# A nanobody against the phosphocarrier protein HPr

A valine stood out near the start of a helix on the target, the phosphocarrier protein HPr from Leptotrichiaceae. In the starting complex, side chains from all three of the nanobody's binding loops (CDR1, CDR2 and CDR3) and from its framework converged on this one residue. Every structure and binding outcome described here was computed, and none was measured.

Target sequence: MSKTVTIINETGIHTRPGSVIVKKAKEFKEDGTQIMLSYNGKEAKADSLVKILSLGIKKDAEVIVSAEGPSAEKAIEEMAELLSTLVD

Starting nanobody: QVQLVESGGGLVQPGGSLRLSCAASGFPIDGPDVNEVGWFRQAPGQGLEAVAAIKVDDGDIYYADSVKGRFTISRDNSKNTLYLQMNSLRAEDTAVYYCAAFIADYSQGGEFRDYWGQGTLVTVSS

Predicted complex (target, then binder):
Amino acid sequence: MSKTVTIINETGIHTRPGSVIVKKAKEFKEDGTQIMLSYNGKEAKADSLVKILSLGIKKDAEVIVSAEGPSAEKAIEEMAELLSTLVD
Amino acid sequence: QVQLVESGGGLVQPGGSLRLSCAASGFPIDGPDVNEVGWFRQAPGQGLEAVAAIKVDDGDIYYADSVKGRFTISRDNSKNTLYLQMNSLRAEDTAVYYCAAFIADYSQGGEFRDYWGQGTLVTVSS
């Protein structure tokens, strides 16, 4: 299962918003749930700040959130909500 | 406090090799608060590009597609130093190379702070 979200942050995803994403992803990693972000045909584990930054996500980017593991559905919902409201 | 100092840049011919070093001080590069350490570069007139990084908690390594197979990131934790071995260099690799660390700052709710060196210039030219 996956969800697509649009990034509203004027500066896109850089270190500060990226760290919020990583913290959320690490919460789910505890039970083995892995969250992935996809943009422009590239995919990044959401617990890697550098991989997230390398995606080059800008304002109005459409990012796909997916997950695997015990809490995958909850992880997708929470990450998608986070991303849709994320601002500096 | 936290400092990163790059060295090893210079002028090199296409096909040549360089090894960059990044000496860290004020924090252990394998410390529990460090999320990632890595190398970024900025070519003339271009934005910053992530080149390679090590995720500290599990040792997972990232390489940009443009350098994969040619560059190797490594570290020596006993020397608190990060390395970038650059082989088969091309003109397109010409850039200022920056060492970076992303460290959790618990006074700010655990947000990562980015720390950067001053950069070392690599020029690949005939």
């Amino acid at each position: 299962m996956s969800k697509t979200v649009t990034i509203i942050n004027e500066t896109g995803i850089h270190t500060r918003p990226g760290s919020v994403i990583v913290k959320k992803a690490k919460e789910f990693k505890e039970d083995g749930t892995q969250i992935m972000l996809s943009y422009n045909g590239k995919e990044a584990k959401a617990d890697s700040l550098v991989k997230i930054l390398s995606l080059g996500i800008k304002k109005d980017a459409e990012v796909i959130v997916s997950a695997e593991g015990p809490s995958a559905e909850k992880a997708i919902e929470e990450m998608a909500e986070l991303l849709s409201t994320l601002v500096d | 406090q936290v400092q990163l100092v790059e060295s090893g840049g210079g002028l090199v011919q296409p096909g040549g090799s360089l090894r960059l070093s990044c000496a860290a001080s004020g924090f252990p590069i394998d410390g529990p608060d460090v999320n990632e350490v890595g190398w970024f570069r900025q070519a003339p007139g271009q934005g910053l590009e992530a080149v390679a990084a090590i995720k500290v908690d599990d040792g997972d390594i990232y390489y940009a597609d443009s350098v994969k197979g040619r560059f190797t990131i490594s570290r020596d934790n006993s020397k608190n130093t990060l390395y970038l071995q650059m082989n088969s260099l091309r003109a397109e690799d010409t850039a200022v190379y920056y060492c970076a660390a992303f460290i959790a700052d618990y006074s700010q709710g655990g947000e990562f702070r980015d720390y950067w060196g001053q950069g070392t210039l690599v020029t690949v030219s005939s």

Residues were numbered sequentially along each chain, without an antibody numbering scheme, which made the valine Val50 of HPr. Each design was made by editing the working design, the best-ranked nanobody up to that point, and was then compared with it.

## CDR3 and CDR2 on either side of the valine

The first design carried E111L in CDR3, where Glu111 had formed a salt bridge with target Arg16. In the prediction, this variant seemed to bind HPr more strongly than the starting nanobody. Leu111 lay against target Arg16, Ser19 and Val20, while binder Glu36 lost its packing on target Leu49. Covering this partly nonpolar helix surface was probably worth more than an ion pair that had to compete with water. E111L was carried forward.

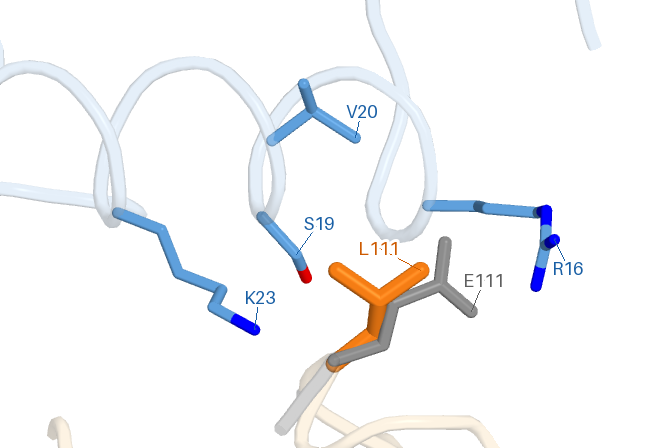
E111L beside target Arg16, Ser19, Val20 and Lys23, with the old side chain in gray, the new one in orange and target residues in blue. Each close-up shows one of several predicted models, with close polar atoms joined by dashes; the discussion ignores those that don't recur across predictions.

In CDR2, K55N replaced a lysine that paired with target Asp47 and touched Ser48, but also sat near the like charge of target Lys29. For predicted binding, the edit was inconsequential. Asn55 hydrogen-bonded to the backbone of Asp47, and binder Glu36 regained its packing on target Leu49. Relief from repulsion and the new hydrogen bond may have offset the lost salt bridge. The working design kept Lys55.

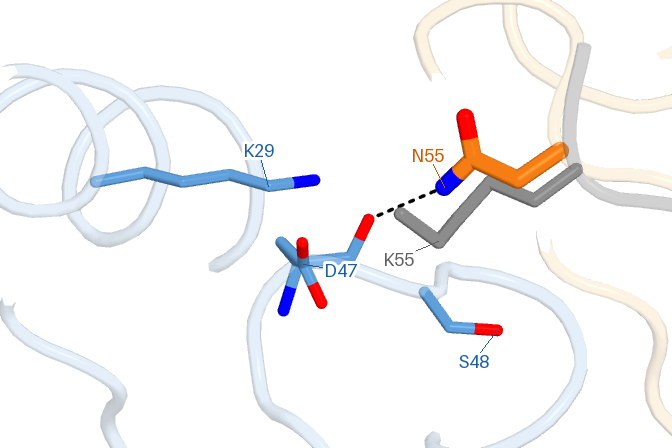
K55N with target Lys29, Asp47 and Ser48.

G109Q added a side chain to a CDR3 glycine whose backbone hydrogen-bonded to target Lys23. In this binder, the edit did not appreciably alter modelled binding. Gln109 made the same backbone bond, and binder Glu36 again settled against target Leu49. The added side chain found no partner, which probably explained its lack of effect, and it was not retained.

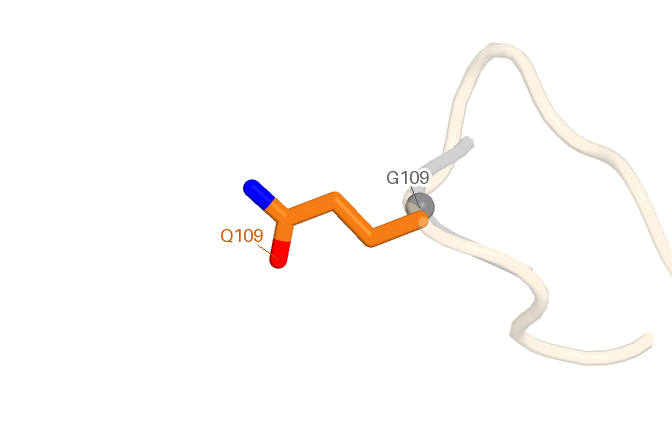
G109Q, with no target residue near enough to be drawn.

## The aromatic residues around Leu49 and Val50

The next design combined D60N and F112T. Asp60 in CDR2 had formed salt bridges with target Lys45 and Lys51, while Phe112 in CDR3 had covered target Ser19, Val22 and Leu49 and made a backbone hydrogen bond to Ser19. Were the pair adopted, HPr was expected to be held more weakly. Asn60 only grazed Lys51, and Thr112 reached Leu49 alone. Binder Asp58, Phe102 and Leu111 also lost their respective contacts with target Lys29, Leu53 and Arg16. The missing charge, the smaller nonpolar surface or both could have been responsible, and neither edit was kept.

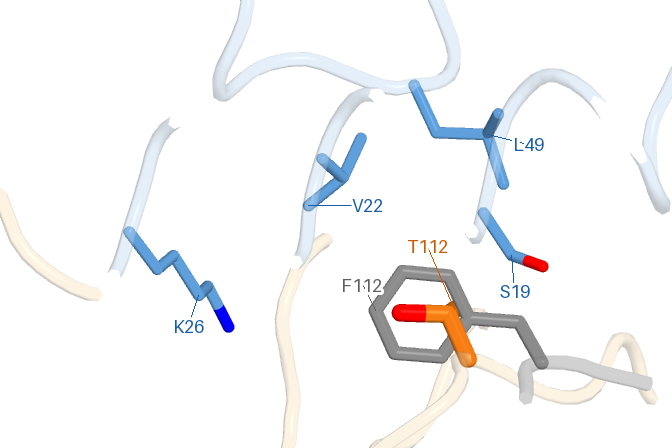
F112T with target Ser19, Val22, Lys26 and Leu49.

Y62K came together with G110N. Tyr62 in CDR2 had rested on target Val50, Lys51 and Ser54, whereas Gly110 in CDR3 had scarcely reached target Lys23. The model estimated that the pair greatly diminished binding. It could not place the nanobody reliably, so no new contacts could be read. Exchanging an aromatic ring for a positive charge beside Lys51 was a plausible cause, although the glycine may also have mattered to the shape of its loop. Both edits were set aside.

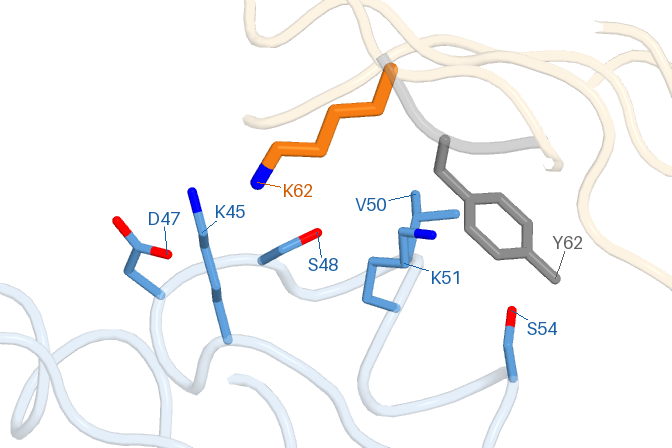
Y62K with target Lys45, Asp47, Ser48, Val50, Lys51 and Ser54.

F102I changed the CDR3 phenylalanine that spanned target Leu49, Val50 and Leu53. This variant appeared, by prediction, to bind less strongly than the working design, and it yielded no dependable structure of the complex. Isoleucine is hydrophobic too, but it is shorter and branches close to the backbone, so the patch may have needed the reach and flat face of a ring. Phe102 stayed.

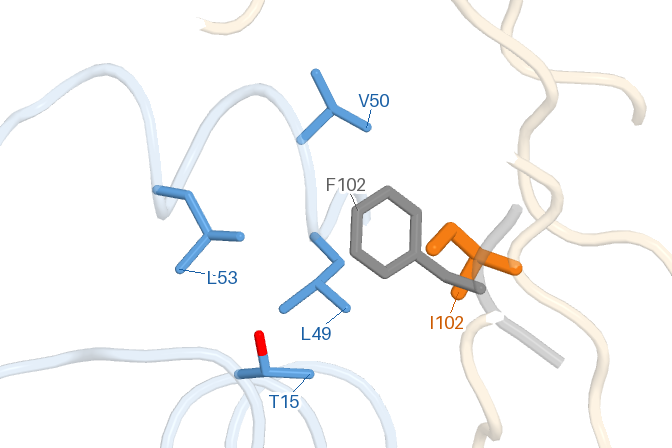
F102I with target Thr15, Leu49, Val50 and Leu53.

## Along the target from Thr15 to Lys29

K55Y and D114Y introduced two tyrosines, one for the lysine that paired with target Asp47 and the other for a CDR3 aspartate that touched target Thr15. For computed binding, the combination was harmful. Tyr55 packed against Asp47 and hydrogen-bonded to it and to target Lys29, while Tyr114 met target Leu49 in place of Thr15. Among other shifts, binder Asn35 exchanged target Lys26 for the Asp47 backbone, binder Asp58 exchanged Lys29 for Lys45, and framework Phe40 lost contact with target Val50. The larger side chains may have disturbed the overall fit, though neither could be blamed alone. The working design was unchanged.

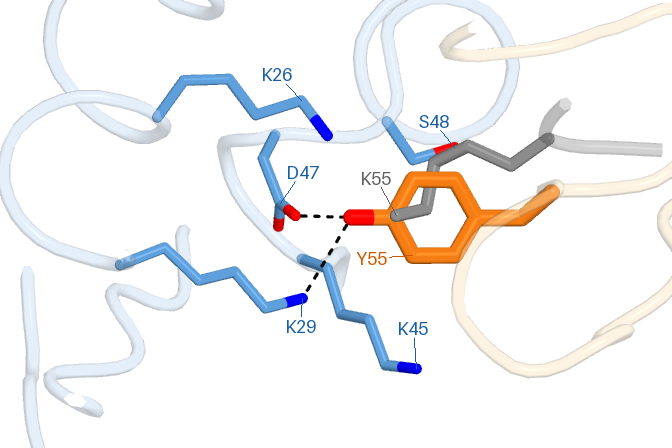
K55Y with target Lys26, Lys29, Lys45, Asp47 and Ser48.

L111Q put a polar amide in place of the leucine lying on target Arg16, Ser19 and Val20. In this nanobody, the edit reduced predicted binding. Gln111 kept only the contact with Ser19. Since a neutral glutamine also fell short of leucine, the earlier gain probably owed something to nonpolar packing, beyond the removal of a charge. Leu111 was retained.

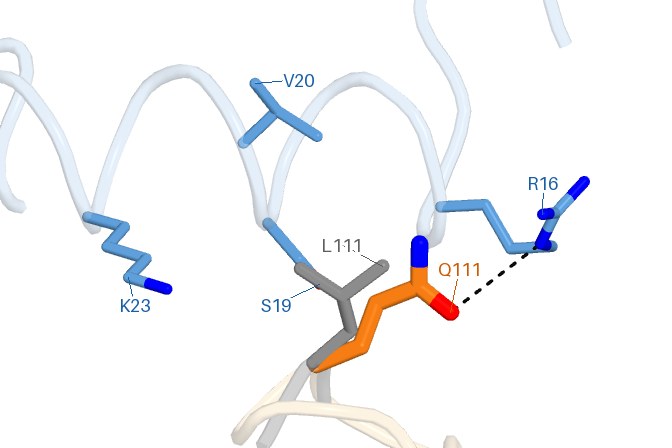
L111Q with target Arg16, Ser19, Val20 and Lys23.

Another design joined D58E, which lengthened the CDR2 acid paired with target Lys29, to G109W, at the glycine bonded to target Lys23. With these edits in place, the target was predicted to be held more weakly. Glu58 kept the salt bridge but came close to the like charge of target Asp47. Trp109 lost the backbone bond and merely brushed target Arg16 and Lys23. In addition, binder Lys55 left target Ser48, and binder Asp60 lost its bridge to target Lys51. Position 109 had tolerated glutamine, so the cost may have come from the greater bulk of tryptophan, from the longer acid, or from both. Neither was kept.

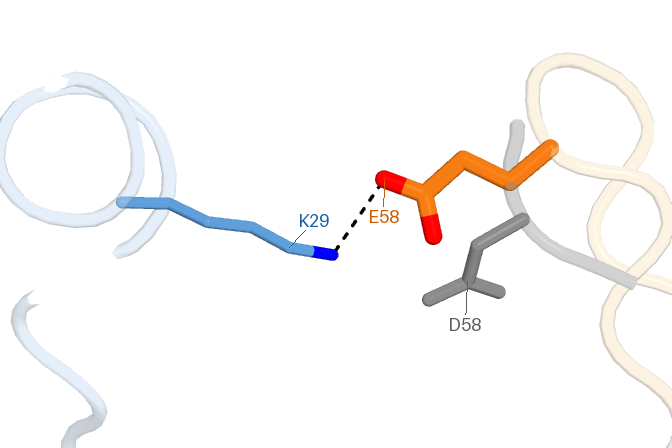
D58E with target Lys29.

F112P and D114P placed two prolines in CDR3, replacing the phenylalanine on target Ser19, Val22 and Leu49 and the aspartate on target Thr15. The model estimated that the pair boosted binding. Pro112 gave up Leu49 but kept the other contacts, including the backbone bond to Ser19, and Pro114 still touched Thr15. Elsewhere, binder Asn35 gained a bond to the backbone of target Asp47, binder Glu36 packed against Leu49, and binder Asp58 switched from target Lys29 to Lys45. Binder Phe102 and Gly109 lost their contacts with target Leu53 and Lys23, respectively. These exchanges did not clearly explain the gain, but proline restricts the backbone and may have held the loop nearer its bound shape. Both edits entered the working design.

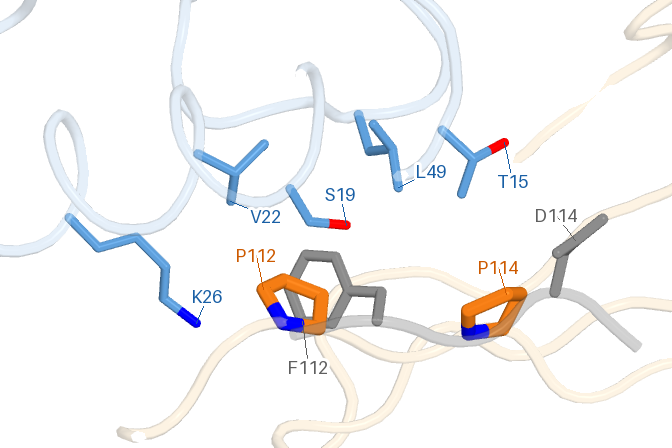
F112P and D114P with target Thr15, Ser19, Val22, Lys26 and Leu49.

## The target loop at Asp47 and Ser48

E36M was paired with D57E. Glu36 in CDR1 had hydrogen-bonded to target Ser48 and to the backbone of Leu49 and Val50, packing against all three. Asp57 in CDR2 had bridged to target Lys29 while lying near Asp47. In the computation, the variant seemed to bind far less strongly than the working design, and no trustworthy arrangement of the complex emerged. Backbone amides at the start of a helix are natural partners for a carboxylate, and methionine could hardly have replaced those bonds. That was the likelier cause, although D57E was never tested alone. Both edits were dropped.

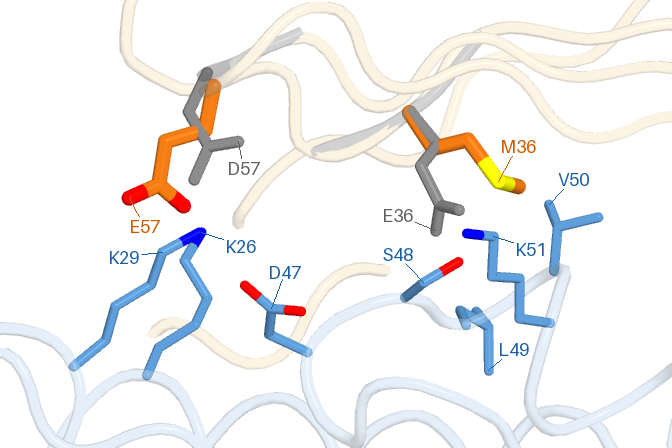
E36M and D57E, with the variant laid onto the earlier design's pose, beside target Lys26, Lys29 and Asp47 through Lys51.

K55L and P112L each introduced a leucine. Lys55 had touched target Asp47 and Ser48, paired with the former and lain near Lys29, while Pro112 had rested on target Ser19 and Val22. For predicted binding, the pair was beneficial. Leu55 preserved the packing without bringing a positive charge near Lys29, and Leu112 kept the proline's contacts while extending to target Leu49. Binder Asp57 and Asp58 gained salt bridges to target Lys26 and Lys29, respectively, although Asp58 also neared Asp47. Binder Glu36 and Leu111 lost their respective packing on target Leu49 and Lys23. Better charge pairing and fuller nonpolar contact may both have contributed, and the edits were carried forward together.

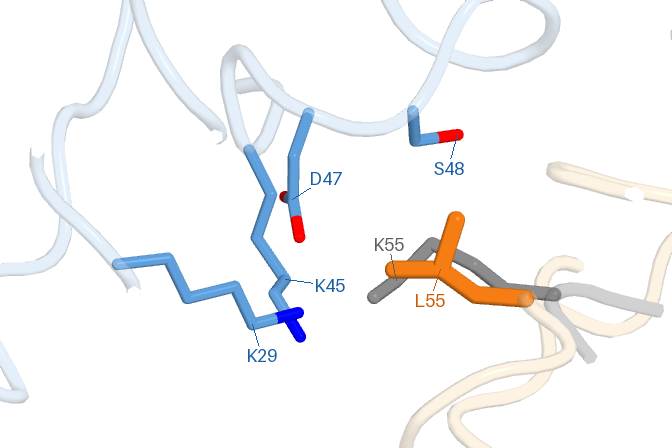
K55L with target Lys29, Lys45, Asp47 and Ser48.

E36N substituted a shorter, neutral side chain for the glutamate bonded to target Ser48 and the backbone of Leu49 and Val50. In this binder, the edit sharply reduced modelled binding. Asn36 still bonded to that backbone and touched Val50, but it lost Ser48, and binder Asn35 lost its bond to target Lys26. Backbone hydrogen bonds were apparently not enough, and the site probably depended on the charge and reach of glutamate as well. Glu36 remained.

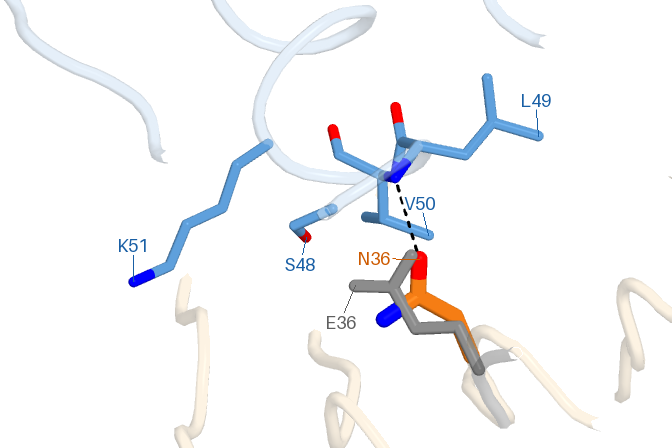
E36N with target Ser48, Leu49, Val50 and Lys51.

## The lysine rim and the surface at Val20

L55G and D58Q altered the leucine lying on target Asp47 and Ser48 and the aspartate bridging target Lys29 and Lys45. Had they been adopted, a weaker hold on HPr would have been expected. Neither new residue made a lasting contact with the target. Among the neighbouring changes, binder Asp57 lost its bridge to target Lys26 and moved away from Asp47, while binder Asp60 approached that like charge. Lost packing, lost charge and a more flexible CDR2 were all possible causes, and the working design stood.

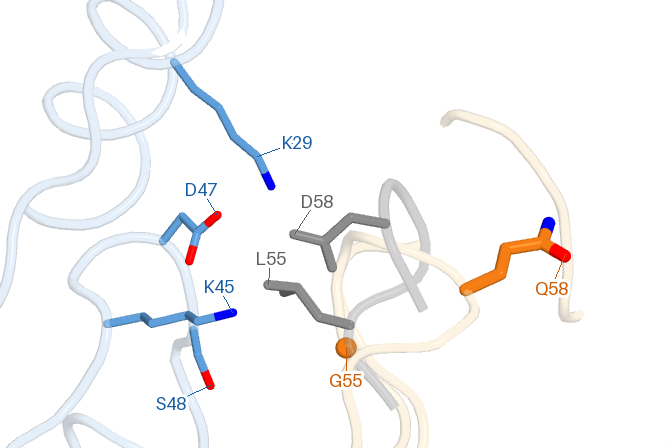
L55G and D58Q with target Lys29, Lys45, Asp47 and Ser48.

D58Q was then combined with D57G. Between them, the two aspartates had paired with target Lys26, Lys29 and Lys45, although both lay near Asp47. The model estimated that these edits diminished binding. Gly57 had no stable partner, and Gln58 hydrogen-bonded to Asp47. Binder Asp60 lost its bridge to target Lys51, and binder Leu112 its packing on target Ser19. Attraction to the lysines had probably outweighed repulsion from Asp47, though the share of each aspartate was unresolved. Both aspartates were kept.

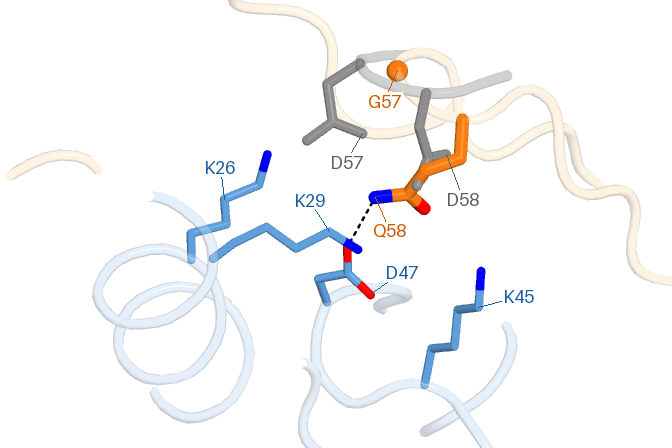
D58Q and D57G with target Lys26, Lys29, Lys45 and Asp47.

L111H replaced the CDR3 leucine, which by then packed only against target Val20. The variant appeared in the prediction to bind less strongly than the working design. His111 made just glancing contact with target Ser19 and Val20. Like glutamate and glutamine, histidine was probably too polar to sit well on the valine, and the edit was not kept.

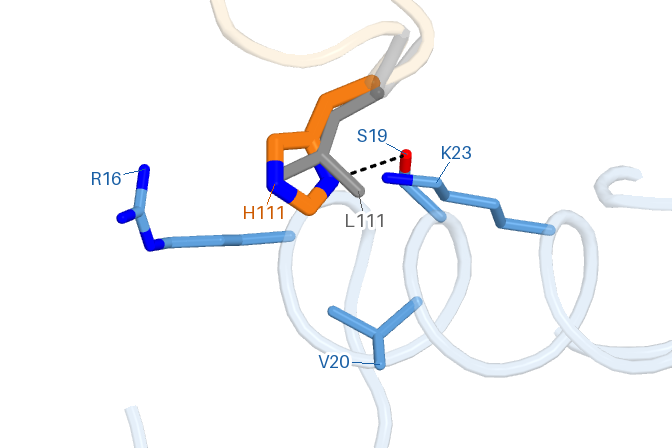
L111H with target Arg16, Ser19, Val20 and Lys23.

D60Q removed the charge of the CDR2 aspartate that bridged target Lys45 and Lys51. For computed binding, the edit was harmful. Gln60 leaned on Lys45, but both salt bridges were gone. This single edit suggested that a neutral amide was a poor substitute for an acid between the two lysines, in keeping with the earlier design that contained D60N. Asp60 stayed.

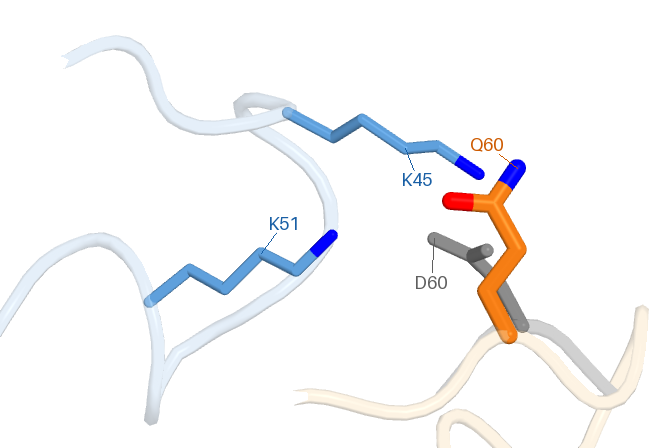
D60Q with target Lys45 and Lys51.

## The interface as a whole

The best design overall carried K55L, E111L, F112L (by way of proline) and D114P. It ranked far above the starting nanobody in predicted binding, and its interface was modelled with confidence.

Final nanobody: QVQLVESGGGLVQPGGSLRLSCAASGFPIDGPDVNEVGWFRQAPGQGLEAVAAILVDDGDIYYADSVKGRFTISRDNSKNTLYLQMNSLRAEDTAVYYCAAFIADYSQGGLLRPYWGQGTLVTVSS

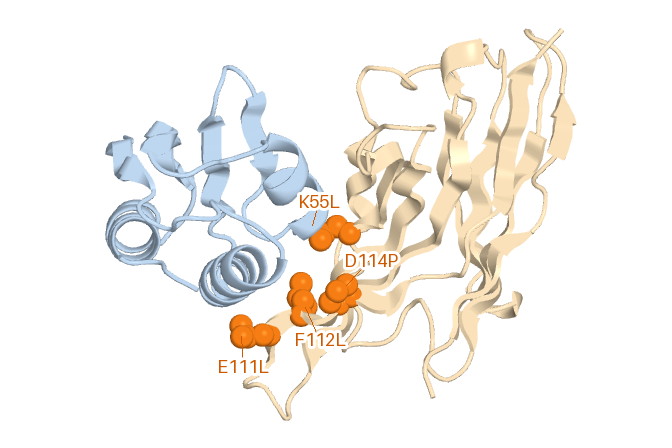
The whole final complex, with HPr in pale blue, the nanobody in pale orange and the side chains that differ from the start as orange spheres.

At the centre of the site, the predictions favored a glutamate at binder position 36, bonded to target Ser48 and the adjoining helix backbone. Binder Phe40, Ala53, Tyr62 and Phe102 enclosed target Val50. The case for an aromatic ring was direct at position 102 and rested on a paired edit at position 62.

In CDR2, they favored aspartates at 57, 58 and 60, facing target Lys26, Lys29, Lys45 and Lys51, with the clearest evidence at 60. In CDR3, they favored leucine at 111 against target Val20. Leucines at binder positions 55 and 112 and a proline at 114 completed the preferred surface, although each was supported only as part of a pair.

The predictions argued against replacing binder Glu36 with a neutral residue, neutralizing the CDR2 acids, removing the rings around target Val50, or placing a polar side chain at binder position 111. Designs that added large aromatic residues at positions 55, 109 and 114 also ranked lower. As modelled, HPr was best met by a nonpolar core around one well-placed carboxylate, with acids along its lysine rim.